User: How can a small helical protein grip a surface that mixes polar strands, exposed loop backbone and an arginine-rich end, all competing with water? That is the problem at this site on the molybdate-binding protein ModA.

The target is: MRARWIRAAPVGLTTLALVGLSGCGGDSPDTSATPTAETTASPSPSSAKVTGTVTVFAAASLTESFEKIGKEFEAANPGSKVTFNFAGSSALATQINQGAPADVFASAAPANMKTVTDEGNADGTPTTFVKNQLVIAVPKNNPAGVTGLSDLTKPGVKVALCAEQVPCGAAAQKALSAADVKVTPVTLEQDVKSALSKVKLGEVDAALVYRTDVKSAASDVDGVEFPESADAINDYPIVVLKDAPNKAGGQAFIDYVLSQKGESALTQAGFQAP

The starting minibinder is: EFDFAARLQTLERMYEQVATVREVDAFLDELERALAEVRRNGGDRQYILQIEWLLRMAEKLYDEAEERERRARNQ

Predicted starting complex, target first:
Amino acid sequence: MRARWIRAAPVGLTTLALVGLSGCGGDSPDTSATPTAETTASPSPSSAKVTGTVTVFAAASLTESFEKIGKEFEAANPGSKVTFNFAGSSALATQINQGAPADVFASAAPANMKTVTDEGNADGTPTTFVKNQLVIAVPKNNPAGVTGLSDLTKPGVKVALCAEQVPCGAAAQKALSAADVKVTPVTLEQDVKSALSKVKLGEVDAALVYRTDVKSAASDVDGVEFPESADAINDYPIVVLKDAPNKAGGQAFIDYVLSQKGESALTQAGFQAP
Amino acid sequence: EFDFAARLQTLERMYEQVATVREVDAFLDELERALAEVRRNGGDRQYILQIEWLLRMAEKLYDEAEERERRARNQ
Repeated sequence: MRARWIRAAPVGLTTLALVGLSGCGGDSPDTSATPTAETTASPSPSSAKVTGTVTVFAAASLTESFEKIGKEFEAANPGSKVTFNFAGSSALATQINQGAPADVFASAAPANMKTVTDEGNADGTPTTFVKNQLVIAVPKNNPAGVTGLSDLTKPGVKVALCAEQVPCGAAAQKALSAADVKVTPVTLEQDVKSALSKVKLGEVDAALVYRTDVKSAASDVDGVEFPESADAINDYPIVVLKDAPNKAGGQAFIDYVLSQKGESALTQAGFQAP
Repeated sequence: EFDFAARLQTLERMYEQVATVREVDAFLDELERALAEVRRNGGDRQYILQIEWLLRMAEKLYDEAEERERRARNQ
């Protein structure tokens, strides 16, 4: 029903509307010879004005810090706007490789960045800009009495994990393997904020998430540190994408993330230096 | 005075969550409304590109959901 109507109607309506806007061909940016004369070989790339929208695909664990960085970037670059897609890095990598129009990818793990670079979709070499590590998130006051990974196996303790392809899930598997602990989760989440949400809503007794996630939700959850998290440190790589619609804006955003101001925002959120 | 960035974030979350034919059908309607809103209110080209990509991907999700539900009825 819908497939027949949607495919016929959108194509027909779009074609008719574009015919009425055929004037865009007369003022094509490709025939605008004027801007070519203004190109100077300026050695100061950071002095260029950033305009337009910068689309940033970022790991869910970066939500609070990148929202702050985005506001600061917009203030430093009037005429610019930053829009975010926050999700699990595995889902973001898949979307990028399916042709999603994004300027920047910031991953919570090297593996998901490798998925993008192996397909030839990165522009240049990714840079590791922060690190993070797991903590056990529990409801306030730790009603299940979780003190370490082995307590996640106790009868009646409900655990949320991220799915194994998601950076928090891959890190959880490393940490659990290092501890020789097997956990049967009651749910597998597609990103770290979804796993955290299960704890916040009281649907589970514990989840393996990042220190930064617990810090962002300190009014709702407590964090339980455990030594095996050191065996599963997450490196966060960032890159401009090859087919970025606003490649210059994407690079400027990365430069801001790597600057002292970006570093300060990330440190305040609880990330570790690379 | 539209917050297109917030609008798009909502659509991107929906994209990761919708699964059934009914859910994807409603999502397609939401995407069409969002695209019309961006065009009517002079939204940046990047928002149009993102929503158009989501429309193409949601059409694929619709076909996948139809096939999955058809197979479930035939089991």

Reply: It has to replace that water with well-matched polar partners and bury some nonpolar surface. Every structure and outcome here is a computed prediction, with no assay behind it.

User: Binder D29, in helix 2, forms a salt bridge with target R2. Is D29E likely to gain or lose affinity?

Reply: Likely neither; predicted affinity holds. The longer glutamate makes the same bridge, presumably because arginine is flexible enough to adjust. The starting design remains the current lead.

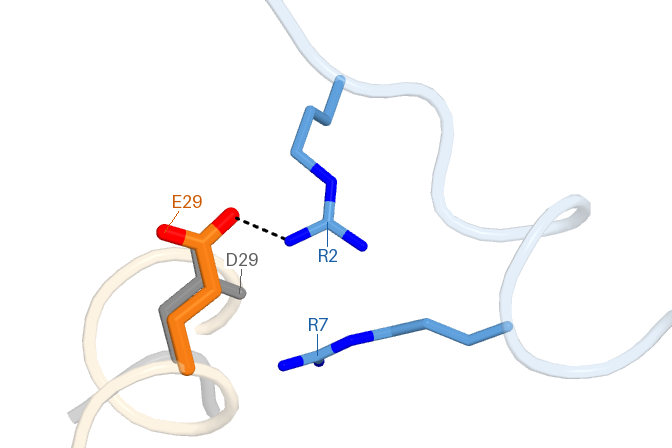
D29E beside target R2 and R7, with the old side chain gray, the new one orange and target residues blue. Dashes in these pictures mark polar contacts in a single prediction; the description keeps to bonds found in a majority of the models.

User: Binder D25, a turn earlier, lies against target R2 with a salt bridge and a backbone hydrogen bond. Would D25E be a step backward?

Reply: More like standing still, in the prediction. The binder shifts, E25 only grazes R2, and binder L28 and D29 lose hold of it too. That arginine may therefore contribute little. The swap is not kept.

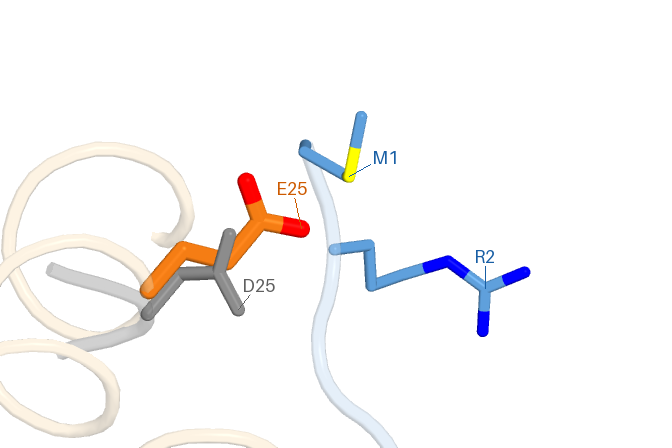
D25E with target M1 and R2.

User: Binder D3, in the opening loop, has no lasting contact with the target. Would D3S count as affinity-maturing?

Reply: Yes, it matures predicted affinity, and this mutant becomes the current lead. Serine makes no steady contact either, but the pose moves and binder Q50 now rests against target T55 and hydrogen-bonds to it. The benefit seems indirect, perhaps from removing a charge or changing how helix 1 begins.

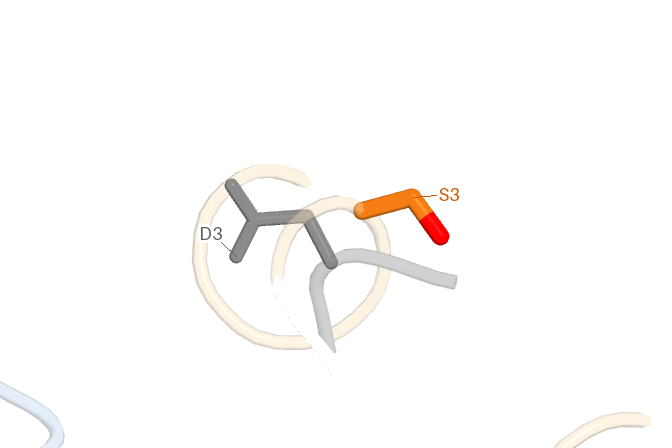
D3S, with no target residue near enough to draw.

User: Binder I48, in helix 3, just brushes target T14. How does I48A affect the bound state?

Reply: The modelled bound state is greatly destabilised. Alanine has no steady target contact, and Q50 stops nestling against T55, although binder D44 gains a hydrogen bond to the backbone of target T53. Isoleucine's bulk may support the binder's own fold.

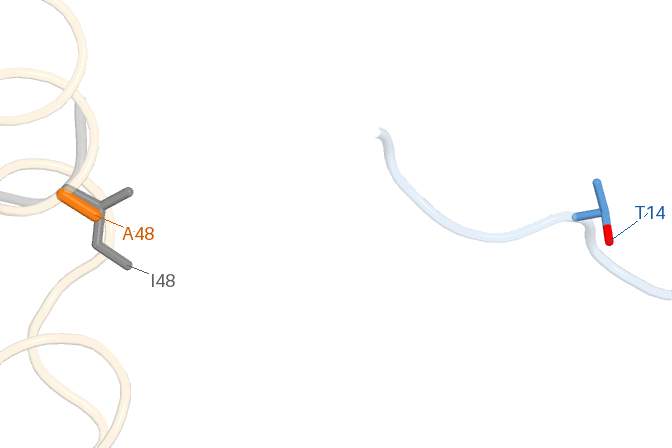
I48A with target T14.

User: In the current lead, binder D25 only grazes target R2, while D29 bridges to it. Any binding penalty from D25Y with D29W?

Reply: Yes, a predicted penalty. The bridge goes, Y25 skims target W5, and W29 finds no steady partner. The binder shifts to put its L28, E59 and Y62 against W5, while Q50 leaves T55. The new packing apparently cannot repay those losses, though neither swap can be blamed alone.

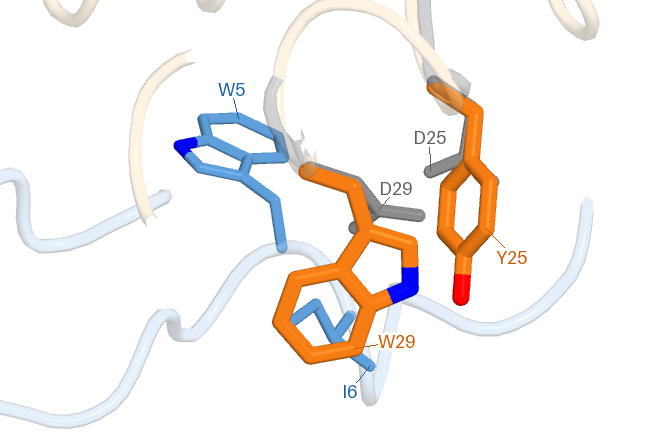
D25Y and D29W with target W5 and I6, the old binder laid onto the new pose.

User: Binder R39, in helix 2, has no stable partner on the target. Is R39E bad news for binding?

Reply: It's neutral news, as computed. Glutamate makes no steady contact either, so the charge here seems unimportant. The current lead stands.

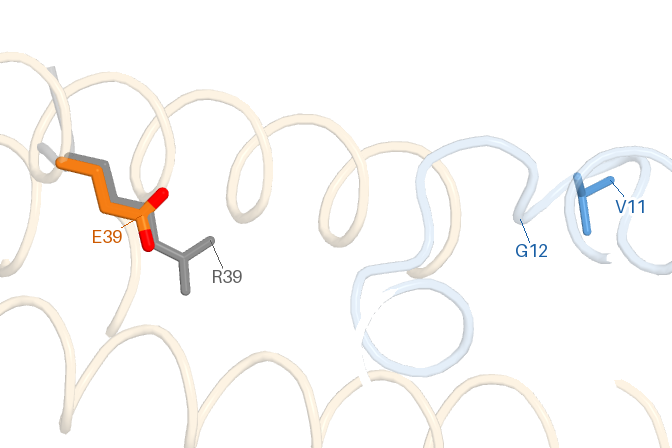
R39E with target V11 and G12.

User: Binder E59, in helix 3, lightly touches target R7. Should E59D gain or lose affinity?

Reply: Predicted affinity stays about level. The shorter aspartate loses that touch, which was probably worth little, and the swap is left behind.

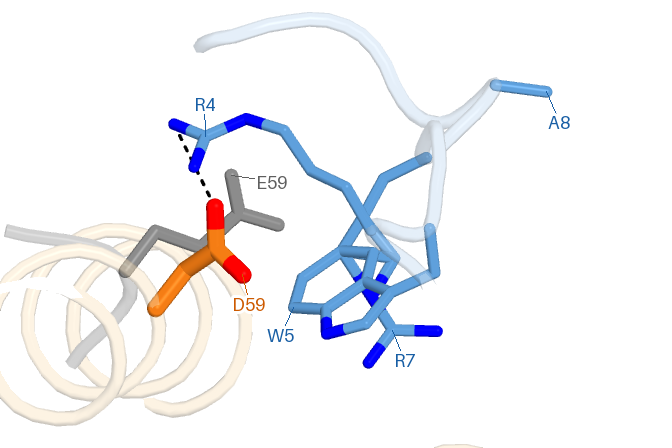
E59D with target R4, W5, R7 and A8.

User: Binder A5, in helix 1, grazes target T83, and L49, in helix 3, sits against target P101 and P245. Would A5P with L49N be a setback?

Reply: Yes, predicted binding worsens sharply, and no reliable bound arrangement emerges. Polar asparagine is a poor substitute for leucine against proline rings, and a new proline could disturb helix 1. Either or both may be responsible.

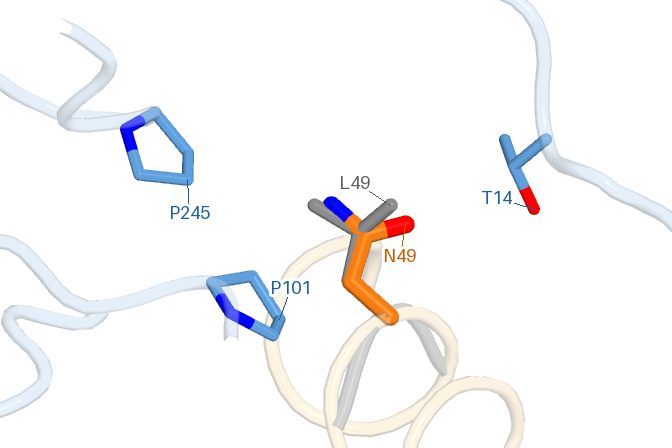
L49N with target T14, P101 and P245, the mutant laid onto the earlier design's pose.

User: Binder D44, in the loop before helix 3, hydrogen-bonds to target T53, and binder Y47 leans on target T83. Would D44K with Y47V mature affinity?

Reply: No, it erodes predicted affinity severely, leaving the placement uncertain. Lysine cannot accept a hydrogen bond as aspartate does, and valine is shorter than tyrosine and less suited to a helix. Both are plausible causes, and this mutant cannot separate them.

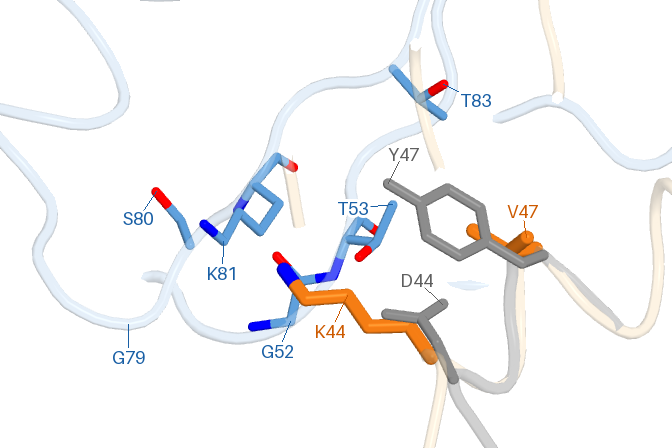
D44K and Y47V near target T53, K81 and T83, the mutant laid onto the earlier design's pose.

User: Back to binder R39, which holds nothing on the target. What does R39G do to the bound state?

Reply: It is destabilised in the prediction. Glycine makes no steady contact, and Q50 loses its hold on T55. Since glutamate is tolerated here, the likely trouble is glycine loosening helix 2, rather than the missing positive charge.

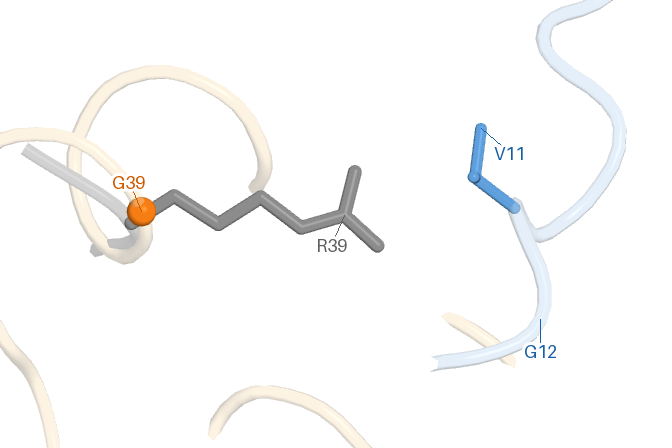
R39G with target V11 and G12.

User: Binder E52, in helix 3, also lacks a regular target contact. Is there a penalty for E52K?

Reply: Yes, a large predicted one. Lysine finds no steady partner, the pose shifts, and Q50 no longer lies against T55. The contacts don't explain a drop this big; reversing the charge might upset interactions within the binder.

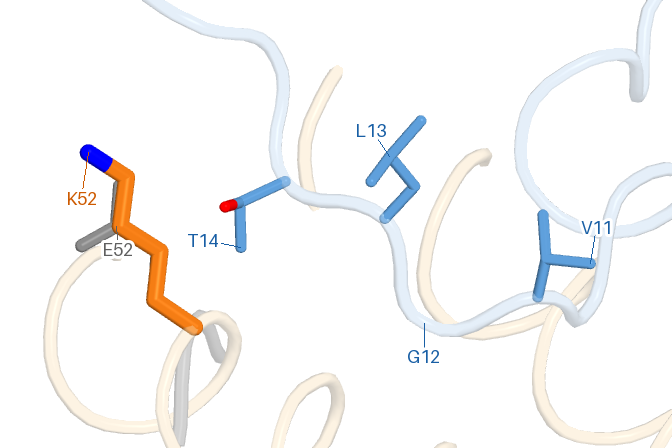
E52K with target V11, G12, L13 and T14.

User: Binder Q9, in helix 1, skims target E67, F84 and F86, and D29 pairs with target R2. Is Q9R with D29N bad news?

Reply: Yes, predicted binding suffers. R9 gains a salt bridge to E67, while N29 holds R2 by a hydrogen bond only. The binder moves and Q50 comes off T55, so the new bridge may come at the expense of a better fit elsewhere.

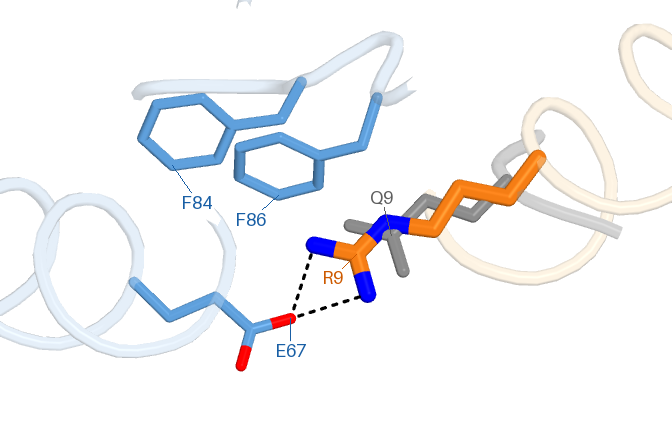
Q9R with target E67, F84 and F86.

User: Binder D44 bonds to target T53. Binder W53, in helix 3, covers target Q95, G99, A100 and P101 and hydrogen-bonds to the backbone of Q98. Gain or loss for D44Q with W53G?

Reply: A heavy predicted loss, with no trustworthy docking. Glycine removes the broad ring covering that loop and may weaken the helix too. That is the natural suspect, but D44Q could contribute.

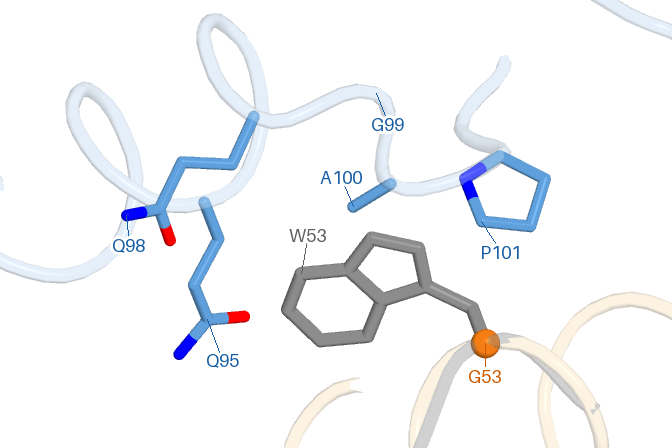
W53G with target Q95, Q98, G99, A100 and P101, the mutant laid onto the earlier design's pose.

User: Binder Q50, in helix 3, rests on target T55 and hydrogen-bonds to it. Would Q50E be a step backward?

Reply: Yes, a long one in the prediction, and the complex has no dependable geometry. Glutamate has nearly the same shape, but it loses the amide's hydrogen-bond donor and brings a charge that is costly to bury. This spot probably needs the neutral amide.

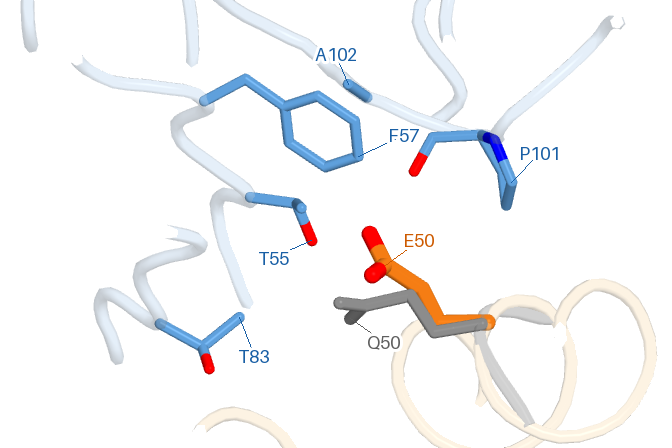
Q50E with target T55, F57, T83, P101 and A102, the mutant laid onto the earlier design's pose.

User: Binder E32, in helix 2, lies against target R7, which binder E59 brushes. Is E32L with E59Q affinity-maturing?

Reply: No, predicted affinity stays flat. The pose shifts, L32 grazes target A9, Q59 grazes R2, and the D29 bridge disappears. Again, contacts with the target's N-terminus look dispensable. The current lead still carries only D3S.

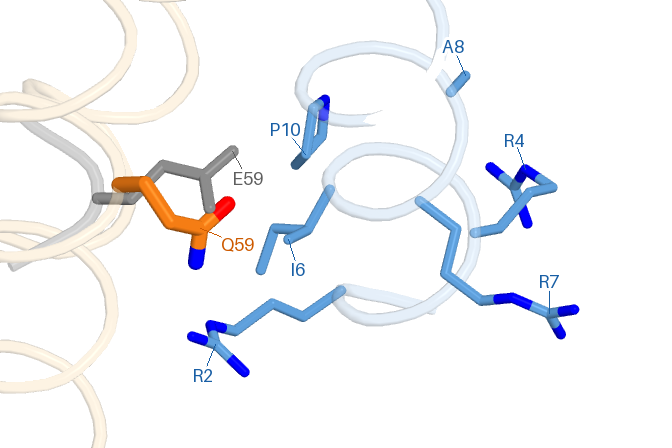
E32L's partner swap is E59Q, shown with target R2, R4, I6, R7, A8 and P10.

User: In helix 1, binder Y15 rests on target Q95, while Q17 has no steady contact. How do Y15K and Q17E together affect the bound state?

Reply: The modelled bound state is strongly stabilised, and this mutant becomes the current lead. K15 only brushes target Q98, and E17 has no regular partner, but the binder resettles. Its F4 now lies against target F57 and P101, and its A5 against N85. Meanwhile binder E12, E16 and Y47 give up their contacts with N85, Q95 and T83, respectively. Removing the bulky tyrosine may let helix 1 bury F4, though neither swap is tested alone.

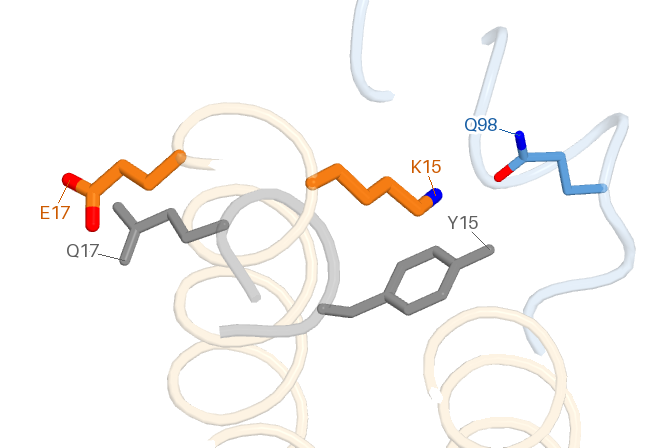
Y15K and Q17E with target Q98, the old binder laid onto the new pose.

User: Which design comes out best, and what does this target want?

Reply: The best carries D3S, Y15K and Q17E. It is predicted to bind far better than the start, with a confidently modelled interface.

Its sequence is: EFSFAARLQTLERMKEEVATVREVDAFLDELERALAEVRRNGGDRQYILQIEWLLRMAEKLYDEAEERERRARNQ

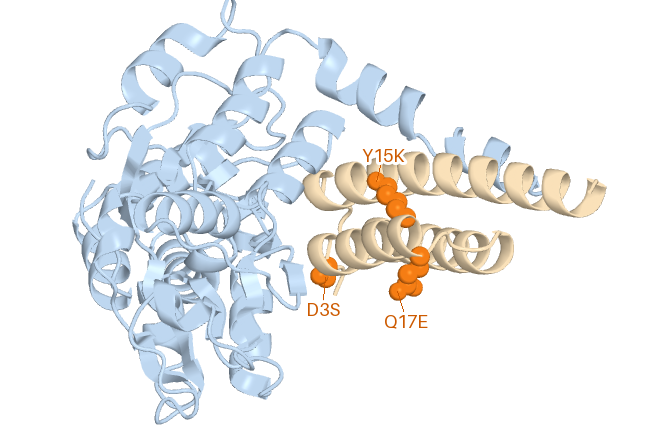
The final complex, with the target pale blue, the binder pale orange and side chains that differ from the start as orange spheres.

The predictions favor an interface centred on helix 3. The clearest requirement is a neutral amide at binder Q50, which finally bonds to target T55 and the backbone of P101. Nearby, binder Q46 bonds to target T53, T55 and D103, and D44 to T53. Nonpolar cover comes from binder L49 on target P101 and P245, W53 across the target's Q98 to P101 stretch, and F4 on F57 and P101. These roles rest on contacts and paired swaps, so they are less certain.

Binder acids at 25, 29 and 32 meet the target's N-terminal arginines, but that region tolerates modest changes. The predictions argue against an acid at binder position 50, glycine within the helices, shrinking I48, lysine at 52, and the aromatic pair at 25 and 29. They also favor attention to residues with little or no target contact, since these can change how the whole binder sits.